# Designing a minibinder against a RidA family protein

The site on this RidA family protein from Pseudomonadota poses a mixed chemical problem. Nonpolar side chains lie among charged ones, beside a stretch of exposed backbone. A binder must cover the nonpolar surface while supplying partners for the polar groups it takes away from water.

Target sequence: MSLTNKLTAALFATALTAGAVNADVKFHQKPGDTSGYPFSESVEVNGLLFMSGQIGTGPDGQLVEGGIVAESNQTMKNIQEALARRGLDTSDLVKCTVFLQDIKEWASFNTVYRQYFKGSFPARSALAASGLALNSRVEVECIAALR

Starting binder, 94 residues: GKEEFPYDVDNWNDLDGYGDFPPGVKMSVDEIIEEARKAMKEAKKYKLDPKELAKFAVDLYKEDAAYVKKNATPEEIEEFKQRFKELYEEIANQ

This is the structural model for those sequences.
Amino acid sequence: MSLTNKLTAALFATALTAGAVNADVKFHQKPGDTSGYPFSESVEVNGLLFMSGQIGTGPDGQLVEGGIVAESNQTMKNIQEALARRGLDTSDLVKCTVFLQDIKEWASFNTVYRQYFKGSFPARSALAASGLALNSRVEVECIAALR
Amino acid sequence: GKEEFPYDVDNWNDLDGYGDFPPGVKMSVDEIIEEARKAMKEAKKYKLDPKELAKFAVDLYKEDAAYVKKNATPEEIEEFKQRFKELYEEIANQ
């Protein structure tokens, strides 16, 4: 009984080229939204949540009455709700952009806005815009870091 | 009793983090007071209890004071302090 060891173990370890990891992109819609409007509530990619701008629309989809204070409160509540749907809160916000119909309402907006944060504030830009959706006084667009 | 403005208008030691107005924004004392009037009237309509309205007004005062500190004359500063206090007391006692 003779075993001929002619097995040349040429294990060609094929180097697996690790291809670039493609980002996993998740598009989130507001629950019950059948509008067909050309935007998502938020988009999740690379550990970040890119949120659509929010304005001061109430549960009925109409702009709340009361001007900059009312609209700022409702805008920030709408952001909180969008965050909560992703298991987040305002402490997860890393950047916001504020669009004001009237730049002179800045102090009034800030007075409301600051009430929604308990620790650090996100990075922020704020600017005037000549027109906003539904003739709103303010729109706020934020980015969150996922937990 | 009448509602008095619950903040010492001369106390500007705690303005850090307020008044981050963008470069190039110019507002006179008249404009500041008119925006503050609008904001306080709106805040009161939301049925804030007196403590909530007072807190709102104090935070708004600090936002405006931080701007005025950097951009106004001594005379305008004193005008602002007096008019803001009178404005709060007018609205809170309506």

All structures and binding outcomes here are computed predictions, not measurements. Each trial mutates the best binder so far, called the reference, which is replaced only when a variant improves on it.

## Trial 1

Adding Glu42 to Gln and Asp59 to Thr should make predicted binding tighter. In the binder's first helix, Gln42 keeps glutamate's hydrogen bonds to the backbone of target Ile68 and Val69. In the second helix, Thr59 touches target Thr111 as well as Arg114. Shedding two charges may make burial less costly, though neither mutation is tested alone. This variant becomes the reference.

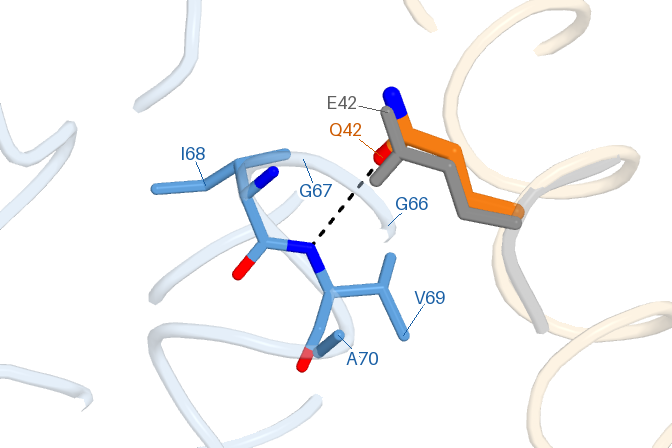
Glu42 to Gln near target Gly66 to Ala70, with the old side chain gray, the new one orange and the target's residues blue. Throughout, dashed lines are the polar contacts of just the one model drawn; the text follows the consensus of the predictions, so the two can differ.

## Trial 2

Lys38 to Arg with Phe56 to Tyr, compared with the reference, is predicted to reduce affinity. Although still positive, Arg38 in the first helix loses lysine's salt bridge to target Glu105. Tyr56 in the second helix stays against target Val69 and Thr111, while binder Asp20 loses its salt bridge to target Arg124. The missing ion pairs may explain the decline.

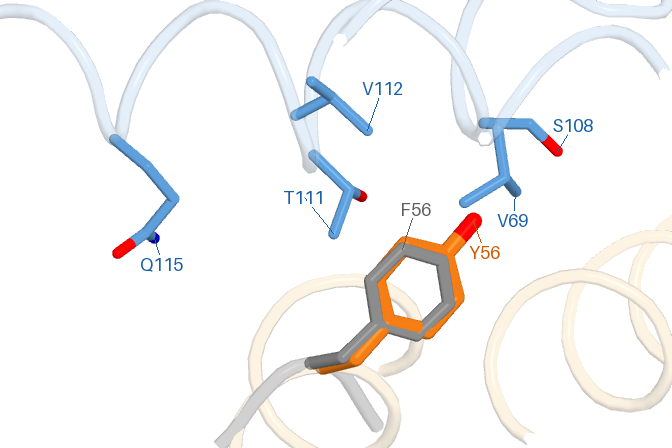
Phe56 to Tyr beside target Val69 and Thr111.

## Trial 3

Pairing Lys38 to Leu with Phe56 to Tyr greatly destabilizes the modelled complex. Tyr56 packs as before, but leucine cannot pair with target Glu105 and makes no lasting contact. Only position 38 differs from Trial 2, suggesting that a positive side chain suits it better even without a steady salt bridge.

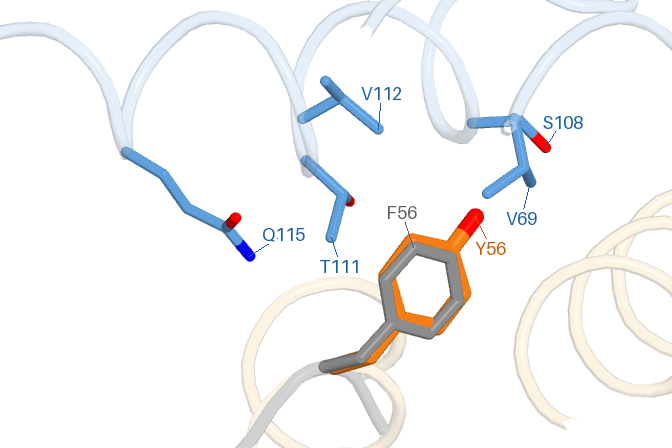
Phe56 to Tyr with target Val69, Ser108 and Thr111.

## Trial 4

Relative to the reference, Pro22 to Tyr and Lys38 to Tyr make a much poorer predicted binder. Pro22, in the binder's long loop, rests on target Ile103 and Trp106, whereas tyrosine keeps only Trp106. Tyr38 merely grazes target Glu105. The larger rings apparently replace neither proline's compact fit nor lysine's charge.

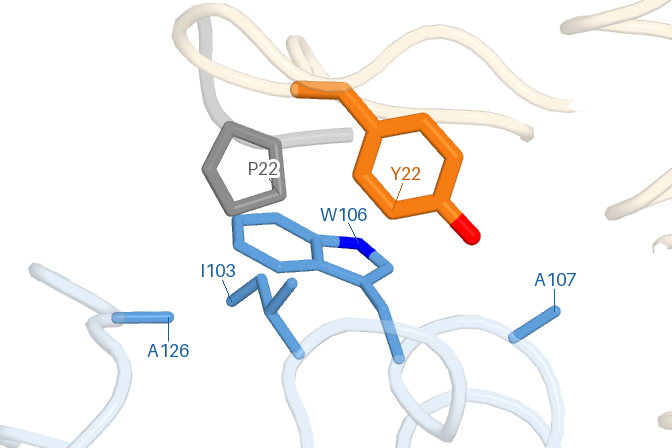
Pro22 to Tyr near target Ile103 and Trp106.

## Trial 5

Adding Tyr18 to Trp and Phe56 to Tyr should weaken predicted binding. Trp18, in the long loop, still lies against target Arg114, and Tyr56 keeps phenylalanine's partners. Binder Thr59 loses touch with Arg114, but the contacts offer little explanation.

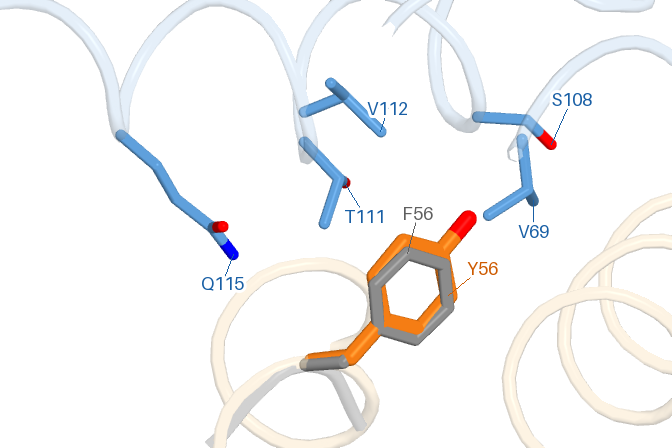
Phe56 to Tyr among target Val69, Thr111 and Val112.

## Trial 6

Gln42 to Tyr with Glu63 to Trp is predicted to reduce affinity sharply. The variant cannot be placed reliably, so its contacts are unknown. In the reference, Gln42 bonds to the target backbone, and Glu63 in the second helix pairs with target Asn110 and Arg114. Bulky rings probably cannot reproduce these polar links.

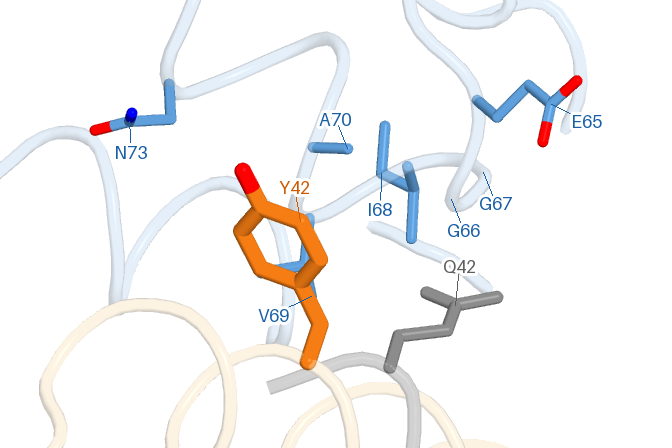
Gln42 to Tyr near target Gly66 to Val69.

## Trial 7

The predicted outcome of Pro22 to Tyr and Glu63 to Pro is a strongly destabilized complex. Again, no trustworthy arrangement emerges. Proline at 63 removes the charge that pairs with target Arg114 and, lacking a backbone NH, may disrupt the helix. Tyr22 could add to the damage.

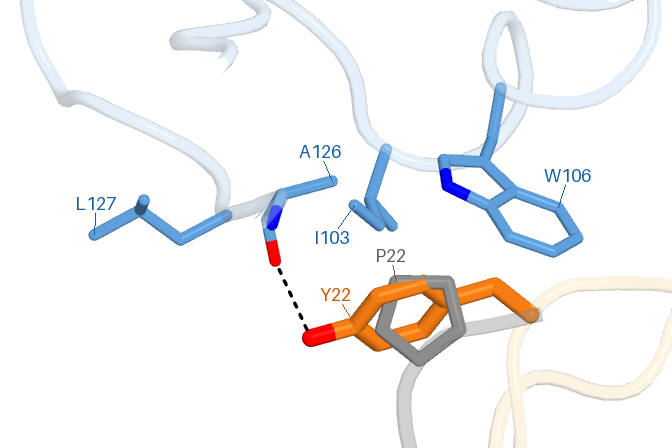
Pro22 to Tyr beside target Ile103, Trp106 and Ala126.

## Trial 8

Against the reference, Asp20 to Arg and Lys26 to Glu give a poorer predicted binder. From the long loop, Asp20 hydrogen-bonds to target Trp106 and Asn110 and forms a salt bridge with Arg124. Arg20 loses these bonds and brings a like charge toward Arg124, a plausible cause. Glu26, replacing a loop lysine with no steady partner, only brushes target Lys104.

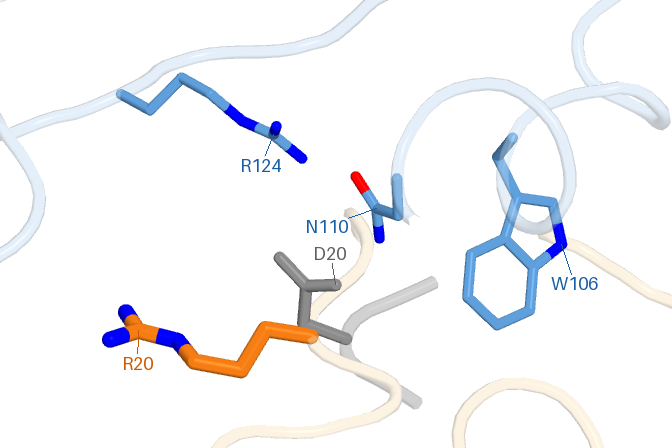
Asp20 to Arg facing target Trp106, Asn110 and Arg124.

## Trial 9

Introducing Lys26 to Glu and Phe56 to Ile is expected to make binding much weaker. Glu26 again makes little contact. Ile56 loses target Val69 and only skims Thr111 and Gln115, while binder Tyr46 shifts off target Ala70 and Asn73. A short, branched side chain seems unable to span the surface that the ring covers.

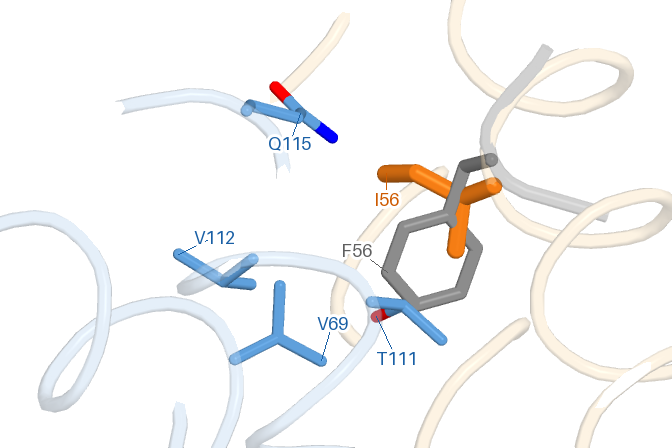
Phe56 to Ile near target Val69, Thr111 and Gln115.

## Trial 10

Met27 to Asp with Gln42 to Ile is predicted to lower affinity greatly. Asp27, in the long loop, touches target Lys104 as methionine does, without forming a salt bridge. Ile42 still meets target Gly66 and Val69 but loses both hydrogen bonds, probably leaving backbone groups unsatisfied. Binder Lys38 also loses its salt bridge.

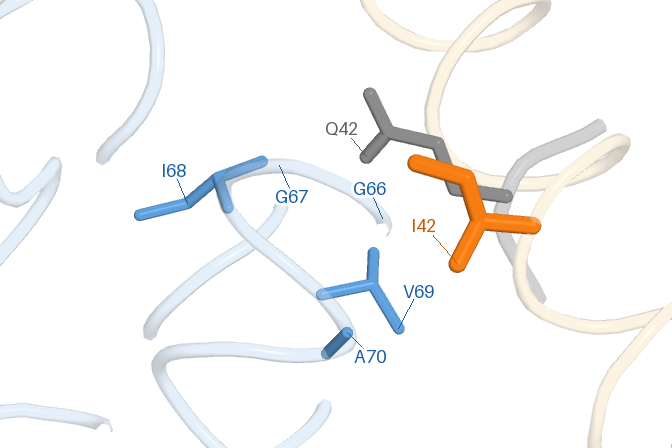
Gln42 to Ile against target Gly66 to Ala70.

## Trial 11

Together, Glu31 to Leu and Glu35 to Asp severely destabilize the modelled complex. The binder's placement becomes too uncertain to assign contacts. Both positions lie in the first helix and meet target Lys104 in the reference. Leucine cannot keep Glu31's salt bridge, and the shorter aspartate retains a negative charge at a position near target Asp102 and Glu105. Either could contribute.

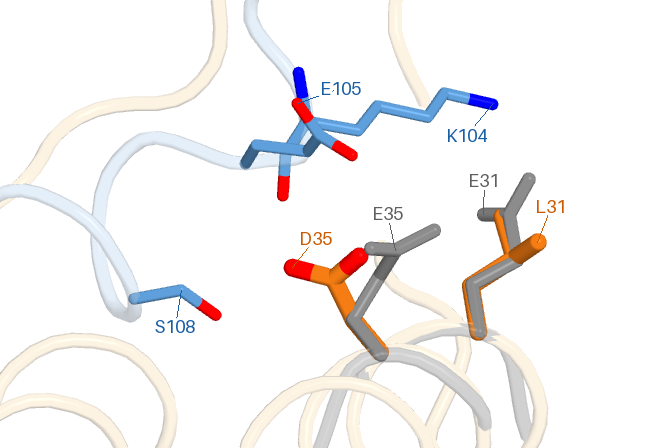
Glu31 to Leu and Glu35 to Asp near target Lys104 and Glu105, with the variant laid onto the earlier design's pose.

## Trial 12

Relative to the reference, Phe56 to Leu and Thr59 to Ser make a far poorer predicted binder. Leu56 keeps target Val69 but loses Thr111, while Ser59 keeps Thr111 but loses Arg114. Binder Gln42 also drops one hydrogen bond. Shrinking two neighbors on one helical face probably leaves it underpacked.

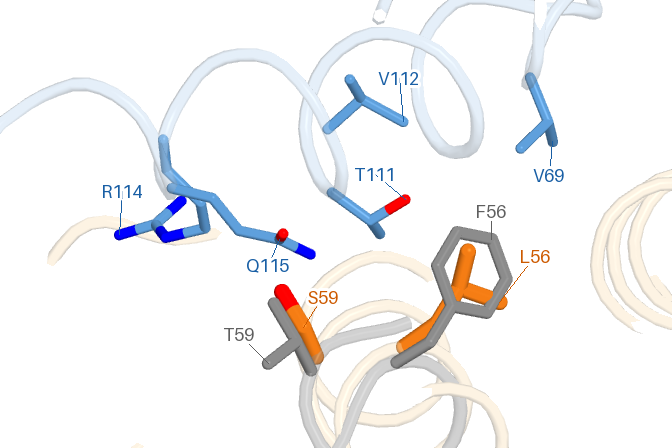
Phe56 to Leu and Thr59 to Ser opposite target Val69, Thr111 and Arg114.

## Trial 13

Adding Lys45 to Glu and Leu48 to Met should tighten predicted binding. Position 45, in the first helix, has no steady target partner before or after. Met48, in the following loop, now grazes target Val69, and binder Tyr46 gains contact with that valine, although Thr59 leaves target Arg114. Better coverage of Val69 may help, but these small shifts do not establish a cause. Both mutations join the reference.

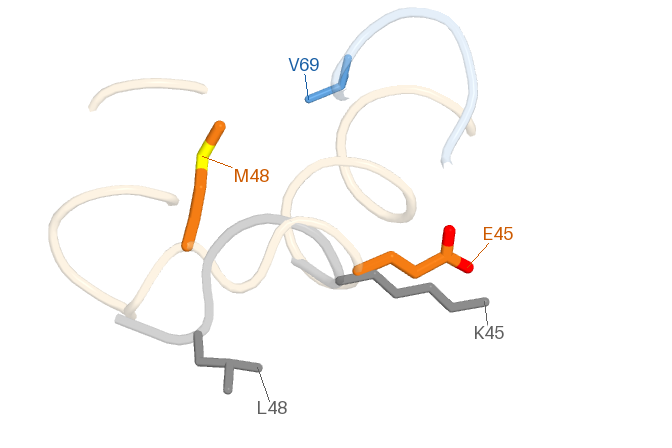
Leu48 to Met and Lys45 to Glu, shown with target Val69.

## Trial 14

Tyr18 to Phe with Pro22 to Ala, compared with the new reference, is predicted to reduce affinity. Phe18 preserves the contact with target Arg114. Ala22 gives up proline's contacts with target Ile103, Trp106 and Ala126, and binder Asp20 loses some of its hold on Trp106. Proline may both fill this patch and stiffen the loop.

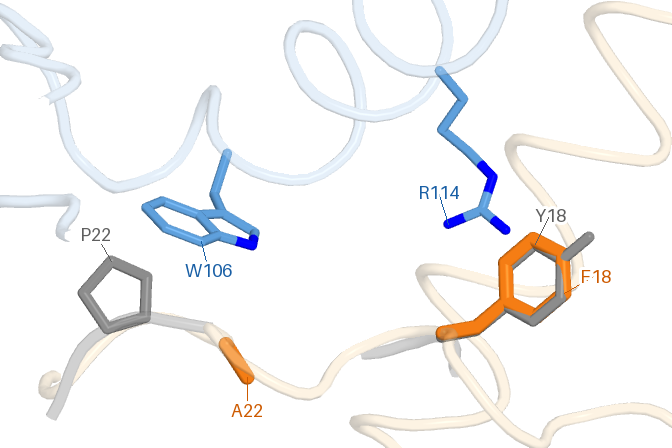
Pro22 to Ala and Tyr18 to Phe near target Trp106 and Arg114, with the old binder laid onto the new pose.

## Trial 15

The computed outcome of Lys26 to Gly and Gln42 to Phe is a far less stable complex. Phe42 covers target Gly66 through Val69 without glutamine's hydrogen bonds, suggesting that coverage is no substitute. Gly26 forfeits only a faint contact with target Lys104 but may loosen the loop, where binder Pro22 loses target Ile103 and Ala126.

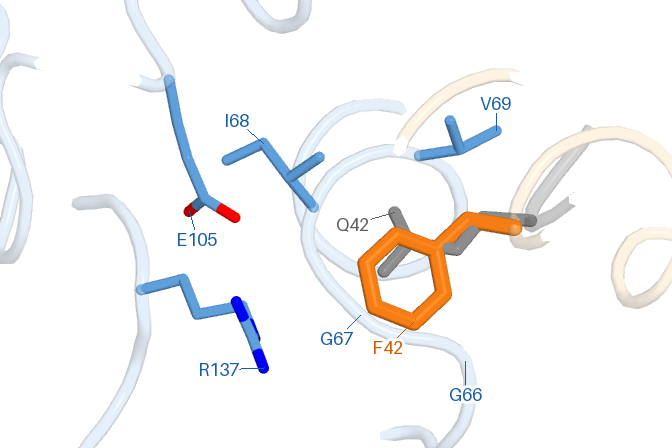
Gln42 to Phe over target Gly66, Gly67, Ile68 and Val69.

## Trial 16

Against the reference, Glu34 to Ala and Glu63 to Asp yield a poorer predicted binder. Position 34, in the first helix, makes no steady target contact in either form. Asp63 keeps the hydrogen bond to target Asn110 but loses the Ala107 contact and the Arg114 salt bridge. The charge is unchanged, so being one carbon shorter is the likely problem.

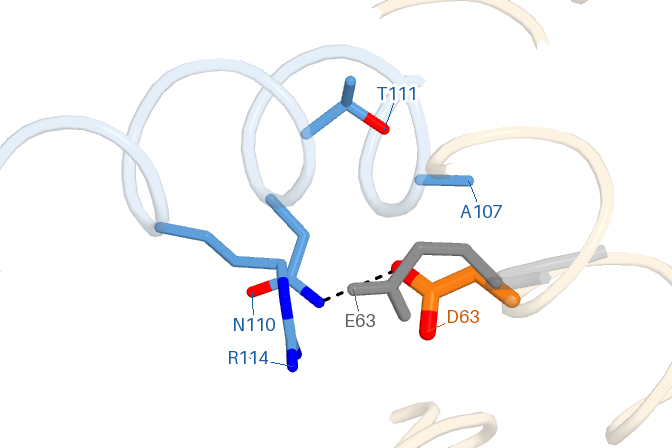
Glu63 to Asp near target Ala107, Asn110 and Arg114.

## Trial 17

Introducing Glu31 to Arg and Lys38 to Leu is expected to weaken binding. Arg31 trades the salt bridge with target Lys104 for one with Asp102, but now sits beside that lysine's like charge. Leu38 again loses target Glu105. One new ion pair apparently does not repay the two lost.

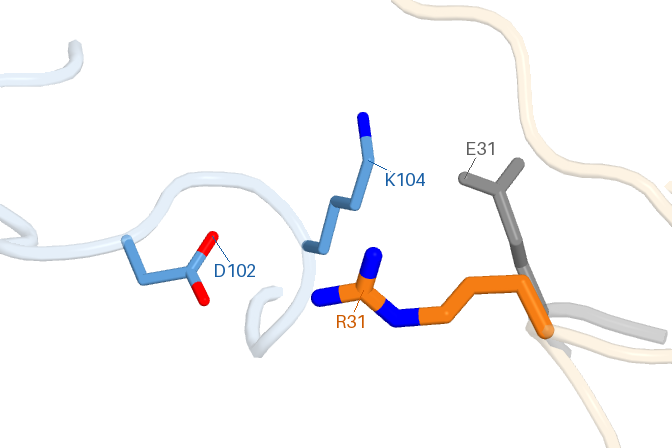
Glu31 to Arg beside target Asp102 and Lys104.

## Trial 18

Phe21 to Tyr with Phe56 to Gln is predicted to reduce affinity substantially. Tyr21, in the long loop, remains against target Trp106. Gln56 has only glancing contact with target Val69, Thr111 and Gln115, and binder Gln42 loses its bond to the Val69 backbone. A flexible, polar side chain seems a poor replacement for the ring.

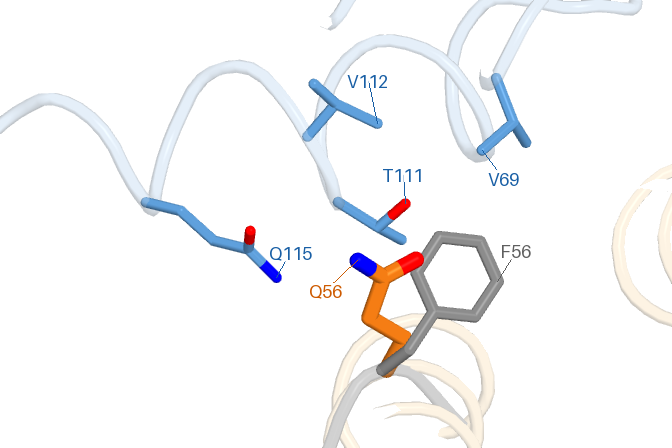
Phe56 to Gln near target Val69, Thr111 and Gln115.

## What this target wants from a binder

The best design is the Trial 13 variant, carrying Glu42 to Gln, Asp59 to Thr, Lys45 to Glu and Leu48 to Met. It is predicted to bind far better than the starting design, with a confidently modelled interface.

Final binder: GKEEFPYDVDNWNDLDGYGDFPPGVKMSVDEIIEEARKAMKQAKEYKMDPKELAKFAVTLYKEDAAYVKKNATPEEIEEFKQRFKELYEEIANQ

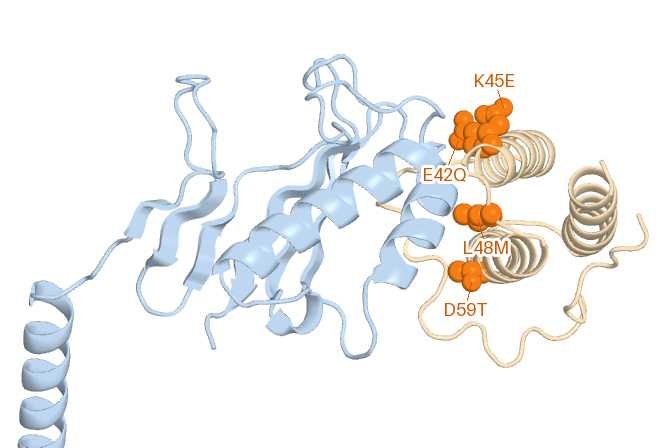
The final complex, with the target pale blue, the binder pale orange and side chains that differ from the start as orange spheres.

Because mutations come in pairs, preferences at single positions remain inferences. In the binder's long loop, the predictions favor an acidic Asp20 facing target Asn110 and Arg124, and a compact Pro22 against Ile103, Trp106 and Ala126. Rings at binder positions 18 and 21 rest on target Arg114 and Trp106, respectively.

In the first helix, they favor complementary charges, with binder Glu31 opposite target Lys104 and binder Lys38 opposite target Glu105. Position 42 suits a neutral amide that can bond to the backbone of target Ile68 and Val69, while binder Tyr46 helps cover that valine.

In the second helix, they favor Phe56 spanning target Val69 and Thr111, with Thr59 packed alongside. Binder position 63 suits an acid as long as glutamate, able to reach both Asn110 and Arg114 on the target.

The predictions argue against reversing the paired charges, putting hydrophobic side chains at 42, shortening Glu63, or replacing Pro22 or Phe56. On this surface, a side chain's reach and shape appear to matter as much as its chemical class.